Scientist: A loop tyrosine stands out at this site, with both antibody chains gathered around it. The target is a DUF4177 domain-containing protein from Blastomonas, and the binder is an antibody Fv.

Target: MRIPDSRPYPVNATRGDYAVQWEYKLVTETLNADQLNEFGADGWELVMVVSPAHYVFHYFFKRGLRD

Starting binder: VH: EVKLVESGGGLGQPGGSLRLSCATSGFTFEDYTMNWARQPPGKALEWLGFIRPKLIGETTEYSASVKGRFTISRDNSQGILYLQMNTLRAEDSATYYCARVENNAIAYWGQGTSVTVSS VL: DVLMTQTPLSLPVSLGDQASISCRFSQSILSEFGESYVEWYLQKSGQSPKLLIYKASNRFSGVPDRFSGSGSGTDFTLKISRVEAEDLGVYYCFQALLEDPTFGGGTKLEIK

Backbone model:
């Protein structure tokens, strides 16, 4: 599965009686601790940090879909 | 105001050592990737290396030209960036700049400090 | 090995002219996420470098809109639409994707 840069796609996971779906977000700017906590307060869990170029960071977040 | 001020330059001997400092103010130093670069007299700029923010583990990367001889470190409590230069060579003679990353680019530069290694 | 060629070495202009500076690479400077980590700097005599353009085409804060960056892959261009006296100096391109990050050789923008 490909994770798009700017649009969440659901990824199914099973919990109890329902499949749990996730939305994903890519942030392409370096984040400090305060900024990470702001994402966390908005329900985003940091999944991965990658470095596609020298001193460049991309952050992958996930959040459960509301419904 | 973001300020970066290099110091510790001067005359060095081949095979010797020098330590450069970069005093910072006007921003939360520990949150930012910091770089060193240099410019020999009359020549192009050369990237030397960087050190990552505290949150990302303060890990370093170095250019091949200085790897194993130079060490970048940071004192986050004082807001000071360091360049330890060992095994100096004549080709290390240059103006040395510290710089801060913003927008995934080397955005803010100090005024530089001059290093001369006798030939 | 990535070869990096910045041209011209010297660019004499009259004030008000358009200026164009080129940076070419032997390999593509395109990340796996579709971004080109190419930067442009101006260094005025006796001063430290100043960032003009990042990620090939984005103007840094406070940079006049007469500066524009373009290009992709192996060829990148900095344009100055109307050269002013404050624009004189040496311009450097820089790439941050491949090992090692490298500056171009510089282009001196000077009055005819």
């Amino acid at each position: 599965m490909r994770i798009p840069d700017s649009r969440p796609y659901p990824v199914n996971a099973t919990r109890g009686d329902y499949a749990v779906q996730w939305e994903y977000k890519l942030v392409t700017e370096t984040l400090n601790a305060d900024q990470l906590n702001e994402f966390g307060a908005d329900g985003w869990e940091l999944v991965m940090v990658v470095s596609p170029a020298h001193y460049v960071f991309h952050y992958f977040f996930k959040r459960g879909l509301r419904d | 105001e973001v300020k970066l001020v290099e110091s510790g330059g001067g005359l060095g001997q081949p095979g010797g050592s020098l330590r450069l400092s970069c005093a910072t103010s006007g921003f939360t130093f520990e949150d930012y990737t910091m770089n060193w670069a240099r410019q020999p007299p009359g020549k192009a700029l050369e990237w030397l290396g960087f050190i990552r923010p505290k949150l990302i583990g303060e890990t370093t990367e170095y250019s091949a030209s200085v790897k194993g001889r130079f060490t970048i470190s940071r004192d986050n409590s004082q807001g000071i960036l360091y360049l330890q230069m060992n095994t100096l060579r004549a080709e290390d003679s240059a103006t040395y700049y510290c710089a801060r990353v913003e927008n995934n680019a080397i955005a803010y530069w100090g005024q530089g400090t001059s290093v001369t290694v006798s030939s | 090995d990535v070869l990096m060629t910045q041209t011209p070495l010297s660019l004499p202009v009259s004030l008000g002219d358009q200026a164009s500076i080129s940076c070419r690479f032997s390999q593509s400077i395109l990340s796996e996420f579709g971004e080109s980590y190419v930067e442009w700097y101006l260094q005025k005599s006796g001063q430290s470098p100043k960032l003009l353009i990042y990620k090939a085409s984005n103007r840094f804060s406070g940079v006049p809109d007469r500066f524009s960056g373009s290009g992709s892959g192996t060829d990148f261009t900095l344009k100055i639409s109307r050269v002013e006296a404050e624009d004189l100096g040496v311009y450097y391109c820089f790439q941050a994707l491949l090992e090692d990050p490298t500056f171009g050789g510089g282009t001196k923008l000077e009055i005819k």

Colleague: That is Y55, in the target loop running from S51 to F57. Binder residues carry a VH or VL label, and numbering is sequential along each chain rather than by an antibody scheme. Every structure and outcome here is computed, and none is measured.

Scientist: Each mutant is compared with the best design so far, the parent sequence. VL L98 in CDR-L3 only grazes target H54. What does VL L98M do?

Colleague: The prediction hardly moves, so leucine stays. The methionine has a backbone hydrogen bond to target H54, which probably needs no particular side chain.

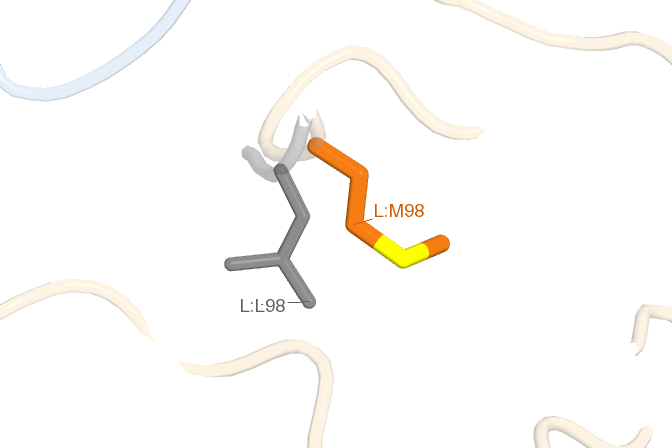
VL L98M is shown with the old side chain gray and the new one orange; target residues, blue in close-ups, are too distant to appear here. Here and below, any dashes link polar atoms that lie close in one sampled model; the text follows the consensus of the predictions, so the two can differ.

Scientist: VH V101 in CDR-H3 rests against target Y55. How about VH V101Y?

Colleague: That is a predicted loss, and valine stays. The model cannot place this mutant reliably, so there are no contacts to read. A large ring may not fit so near the target's tyrosine.

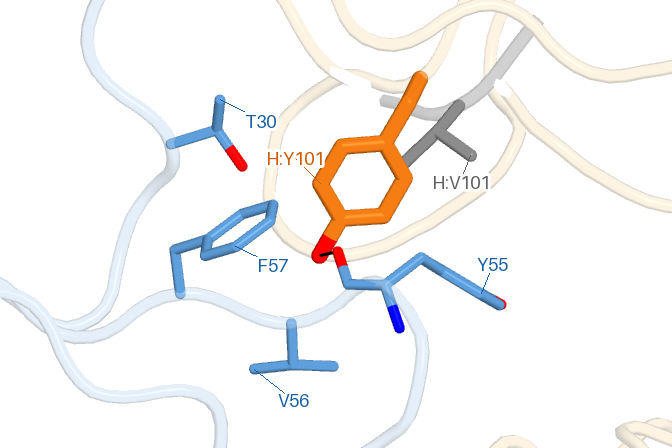
VH V101Y is shown with target T30, Y55, V56 and F57.

Scientist: In the same loop, VH N104 hydrogen-bonds to the backbone of target T28 and touches target V56. And VH N104H?

Colleague: It comes out about level and is not kept. Histidine makes the same contacts, and VH T33 now meets target Y55. A ring nitrogen can plausibly stand in for the amide.

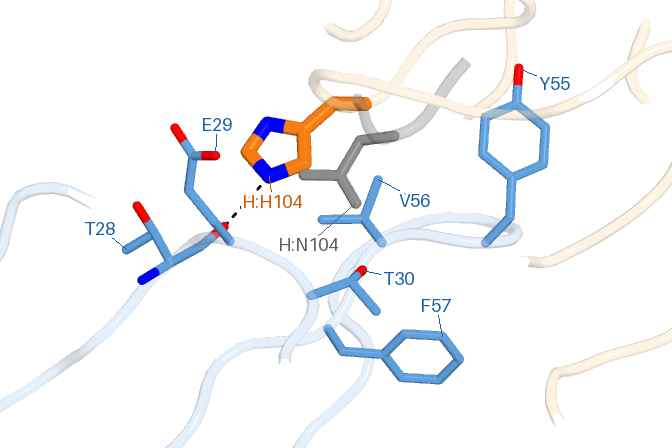
VH N104H is shown near target T28, E29, T30 and V56.

Scientist: VL Y37 in CDR-L1 lies against target A53 and V56. What happens with VL Y37K?

Colleague: The mutant is less likely to bind, by the model, and is dropped. No dependable arrangement emerges. A flexible, charged lysine is probably a poor cover for those small nonpolar side chains.

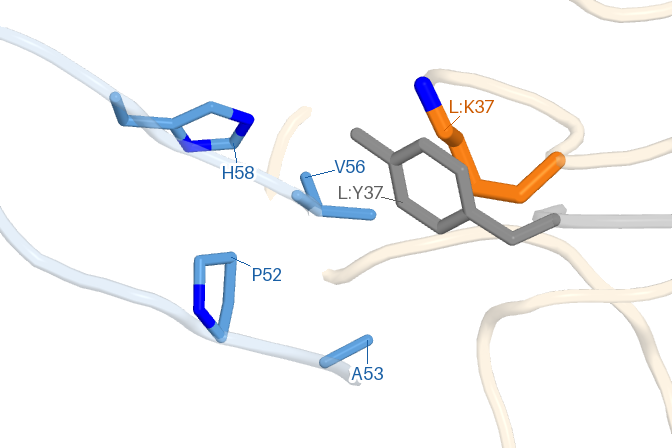
VL Y37K is shown with target P52, A53, V56 and H58.

Scientist: VH R52 in CDR-H2 leans on target F57. What about VH R52Y?

Colleague: It brings a predicted gain and enters the parent sequence. The tyrosine touches target Y55 and F57 and hydrogen-bonds to the Y55 backbone. VH E61 settles against target H54 as VH F50 leaves it, and VH L55 loses target A33 and L36. The likely benefit is a ring that suits its aromatic neighbours while its hydroxyl reaches the loop backbone.

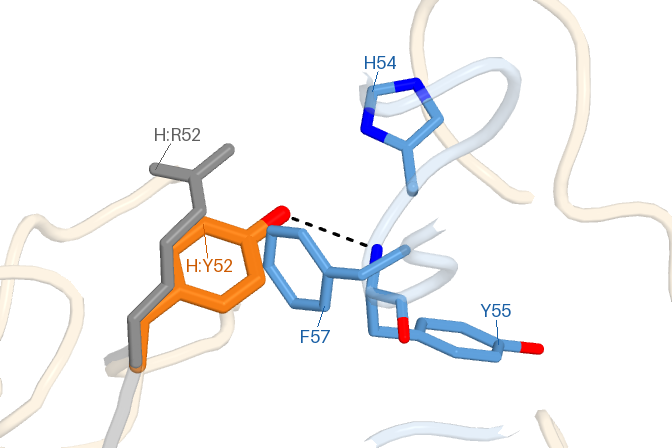
VH R52Y is shown with target H54, Y55 and F57.

Scientist: VL F94 in CDR-L3 also contacts target Y55. How does VL F94R fare?

Colleague: The predicted loss is large, so phenylalanine remains. The complex is too uncertain to inspect, but burying a positive charge near where VH and VL meet could be costly.

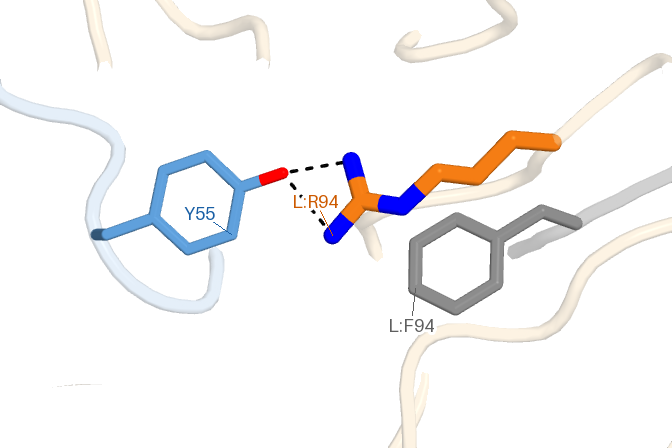
VL F94R is shown beside target Y55.

Scientist: VH Y52 now touches target Y55 and F57 and bonds to the Y55 backbone. What if VH Y52F removes its hydroxyl?

Colleague: Binding becomes less likely, by the model, and tyrosine stays. Phenylalanine keeps the ring contacts and VH F50 regains target H54, but the hydrogen bond is gone. That suggests the hydroxyl helps when a ring sits here, at least in this parent sequence.

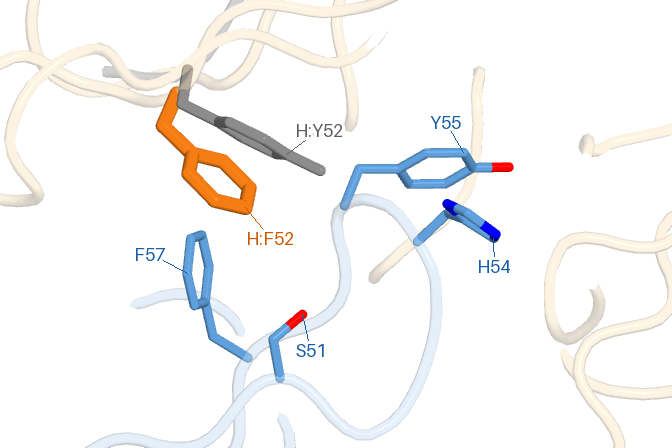
VH Y52F is shown with target S51, H54, Y55 and F57.

Scientist: Back to VH N104, with its bond to the target T28 backbone and its contact with target V56. What does VH N104D give?

Colleague: No real predicted change, so asparagine remains. Aspartate keeps target V56 and bonds to target T30, while VL K55 takes up the T28 backbone. Among other shifts, VL E39 and VL F94 lose target Y55. The gains and losses appear to balance.

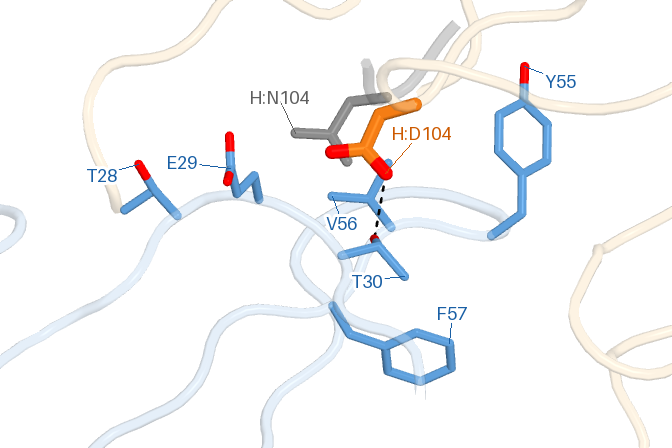
VH N104D is shown near target T28, E29, T30 and V56.

Scientist: And VL Y37L, putting leucine where the ring meets target A53 and V56?

Colleague: By the model, it is far less likely to bind, and it is discarded. Its placement is unreliable. Since lysine also loses here, I infer that the patch needs tyrosine's shape or reach, and nonpolar character alone is insufficient.

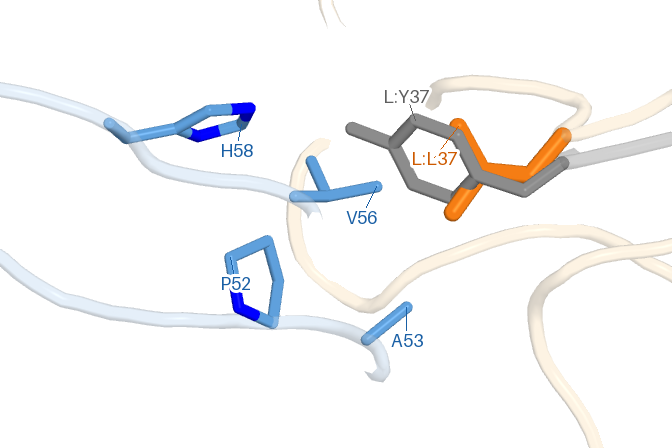
VL Y37L is shown with target P52, A53, V56 and H58.

Scientist: VL F94Q replaces a ring beside target Y55 with an amide. What follows?

Colleague: A predicted loss, leaving the parent sequence unchanged. Glutamine hydrogen-bonds to target Y55, but the bonds from VH Y52 and VL E39 to that residue disappear. Taken with arginine, this suggests that a polar side chain here unsettles the tyrosine's surroundings.

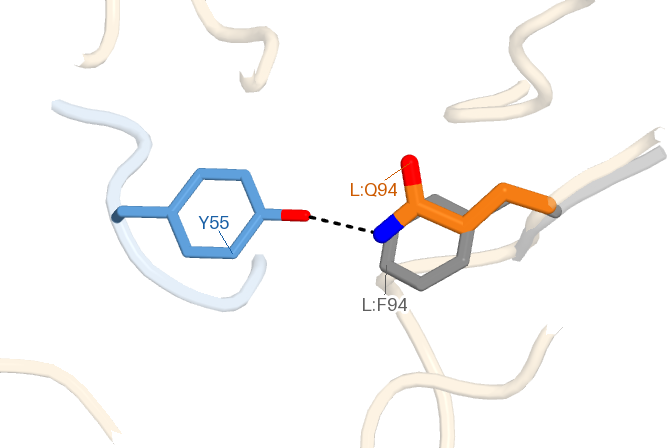
VL F94Q is shown beside target Y55.

Scientist: VL F33 in CDR-L1 nestles among target V50, P52, H58 and F60. What about VL F33I?

Colleague: That gives a large predicted loss and is rejected. The model offers no trustworthy geometry. A shorter, branched side chain probably cannot span this largely nonpolar patch as a flat ring does.

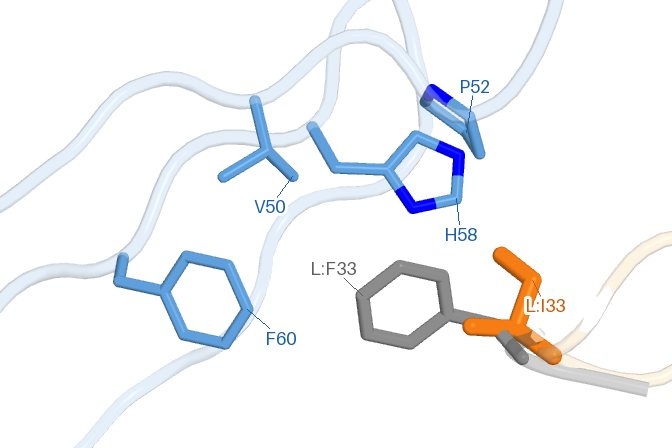
VL F33I is shown with target V50, P52, H58 and F60.

Scientist: VL A96 in CDR-L3 touches target Y55, and its backbone bonds to that of target H54. How does VL A96I do?

Colleague: It is more likely to bind, by the model, and joins VH R52Y in the parent sequence. Isoleucine keeps those contacts and adds target A53, plausibly filling spare room. Elsewhere, VH N103 bonds to target E29 and VL E35 presses against target H58, while VL E39 and VL F94 lose target Y55. The benefit may therefore involve a wider adjustment.

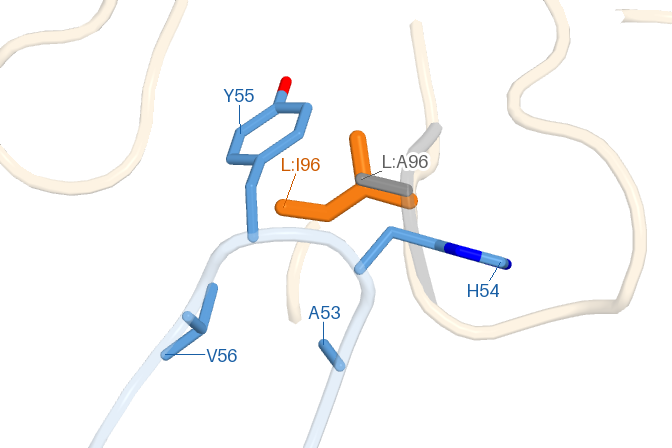
VL A96I is shown with target A53, H54, Y55 and V56.

Scientist: VH Y52 still contacts target Y55 and F57 and bonds to the Y55 backbone. What does VH Y52S do?

Colleague: The prediction is about the same, and tyrosine is retained. Serine keeps only target F57, while VH N35 and VH I106 come against target Y55. Those neighbours may compensate around a small residue. The contacts do not fully explain why serine is tolerated where phenylalanine loses, and the parent sequences differ, but the hydrogen bond looks dispensable here.

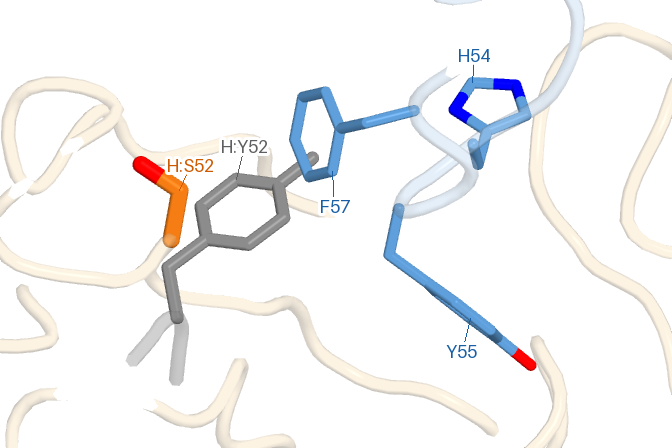
VH Y52S is shown with target H54, Y55 and F57.

Scientist: VL E35 in CDR-L1 lies against target H58 and hydrogen-bonds to it. And VL E35N?

Colleague: Neither a predicted gain nor a loss, so glutamate stays. The shorter asparagine only brushes target H58, and VH N103 loses its bond to target E29. These polar contacts seem to contribute little, perhaps because water can replace them.

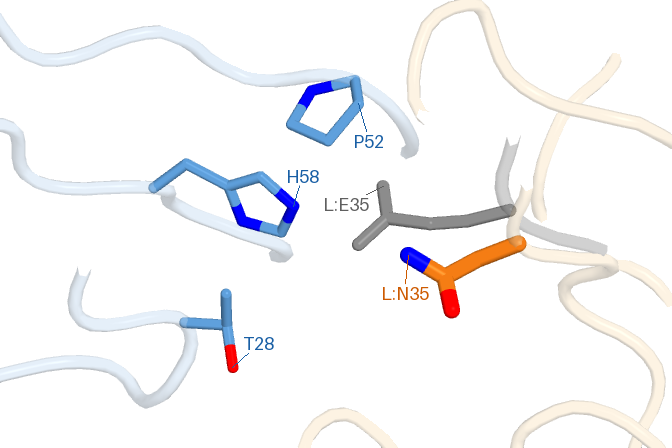
VL E35N is shown with target T28, P52 and H58.

Scientist: Nearby, VL S31 scarcely reaches target P52. What comes of VL S31I?

Colleague: The model makes it less likely to bind, and serine stays. Isoleucine does sit against target P52, but VL F33 loses target V50 and P52, and VH N103 loses target E29. The added bulk seems to displace a more useful neighbour.

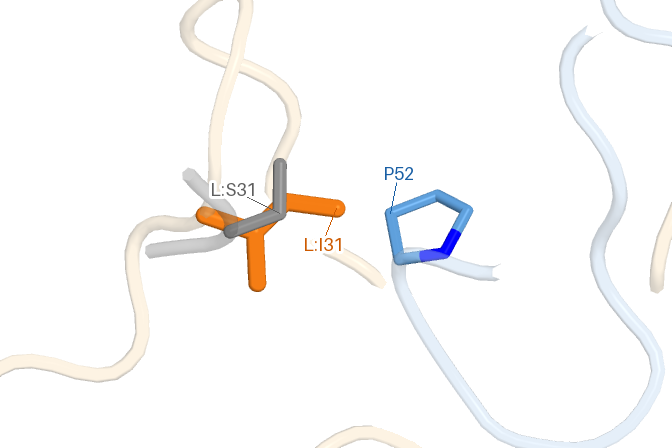
VL S31I is shown beside target P52.

Scientist: VL P101 in CDR-L3 contacts target H54. What about VL P101L?

Colleague: This is a predicted gain, and the edit is kept. Leucine holds on to target H54 and also reaches target Y55, with no contact changes elsewhere. Its longer nonpolar side chain probably encloses the loop more fully.

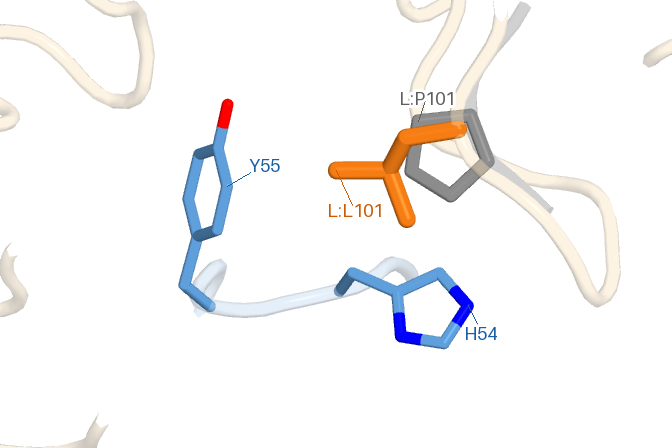
VL P101L is shown with target H54 and Y55.

Scientist: Which design is best overall?

Colleague: The one carrying VH R52Y + VL A96I + VL P101L. By the model, it is far more likely to bind than the starting design, though confidence in its interface is moderate.

Final binder: VH: EVKLVESGGGLGQPGGSLRLSCATSGFTFEDYTMNWARQPPGKALEWLGFIYPKLIGETTEYSASVKGRFTISRDNSQGILYLQMNTLRAEDSATYYCARVENNAIAYWGQGTSVTVSS VL: DVLMTQTPLSLPVSLGDQASISCRFSQSILSEFGESYVEWYLQKSGQSPKLLIYKASNRFSGVPDRFSGSGSGTDFTLKISRVEAEDLGVYYCFQILLEDLTFGGGTKLEIK

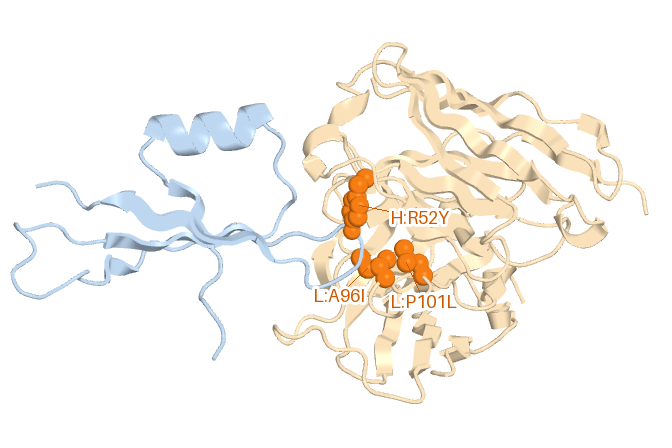
The whole final complex is shown with the target pale blue, the binder pale orange, and the side chains of VH R52Y + VL A96I + VL P101L as orange spheres.

Scientist: So what does this target want from a binder?

Colleague: The predictions favor a close, mostly nonpolar fit around target A53, H54 and Y55, with isoleucine at VL 96 and leucine at VL 101. At VH 52, facing target Y55 and F57, they prefer tyrosine to arginine or phenylalanine, although serine does about as well once VL I96 is present.

They also favor keeping the CDR-L1 rings: VL F33 over target V50, P52, H58 and F60, and VL Y37 against target A53 and V56. Polar positions look more forgiving, since VH 104 accepts histidine or aspartate and VL 35 accepts asparagine.

The edits to avoid, by the model, are aliphatic replacements for those rings, lysine at VL 37, and added bulk such as tyrosine at VH 101 or isoleucine at VL 31. Charged or polar residues at VL 94 are also disfavored, even though the phenylalanine there no longer touches target Y55 in the final design.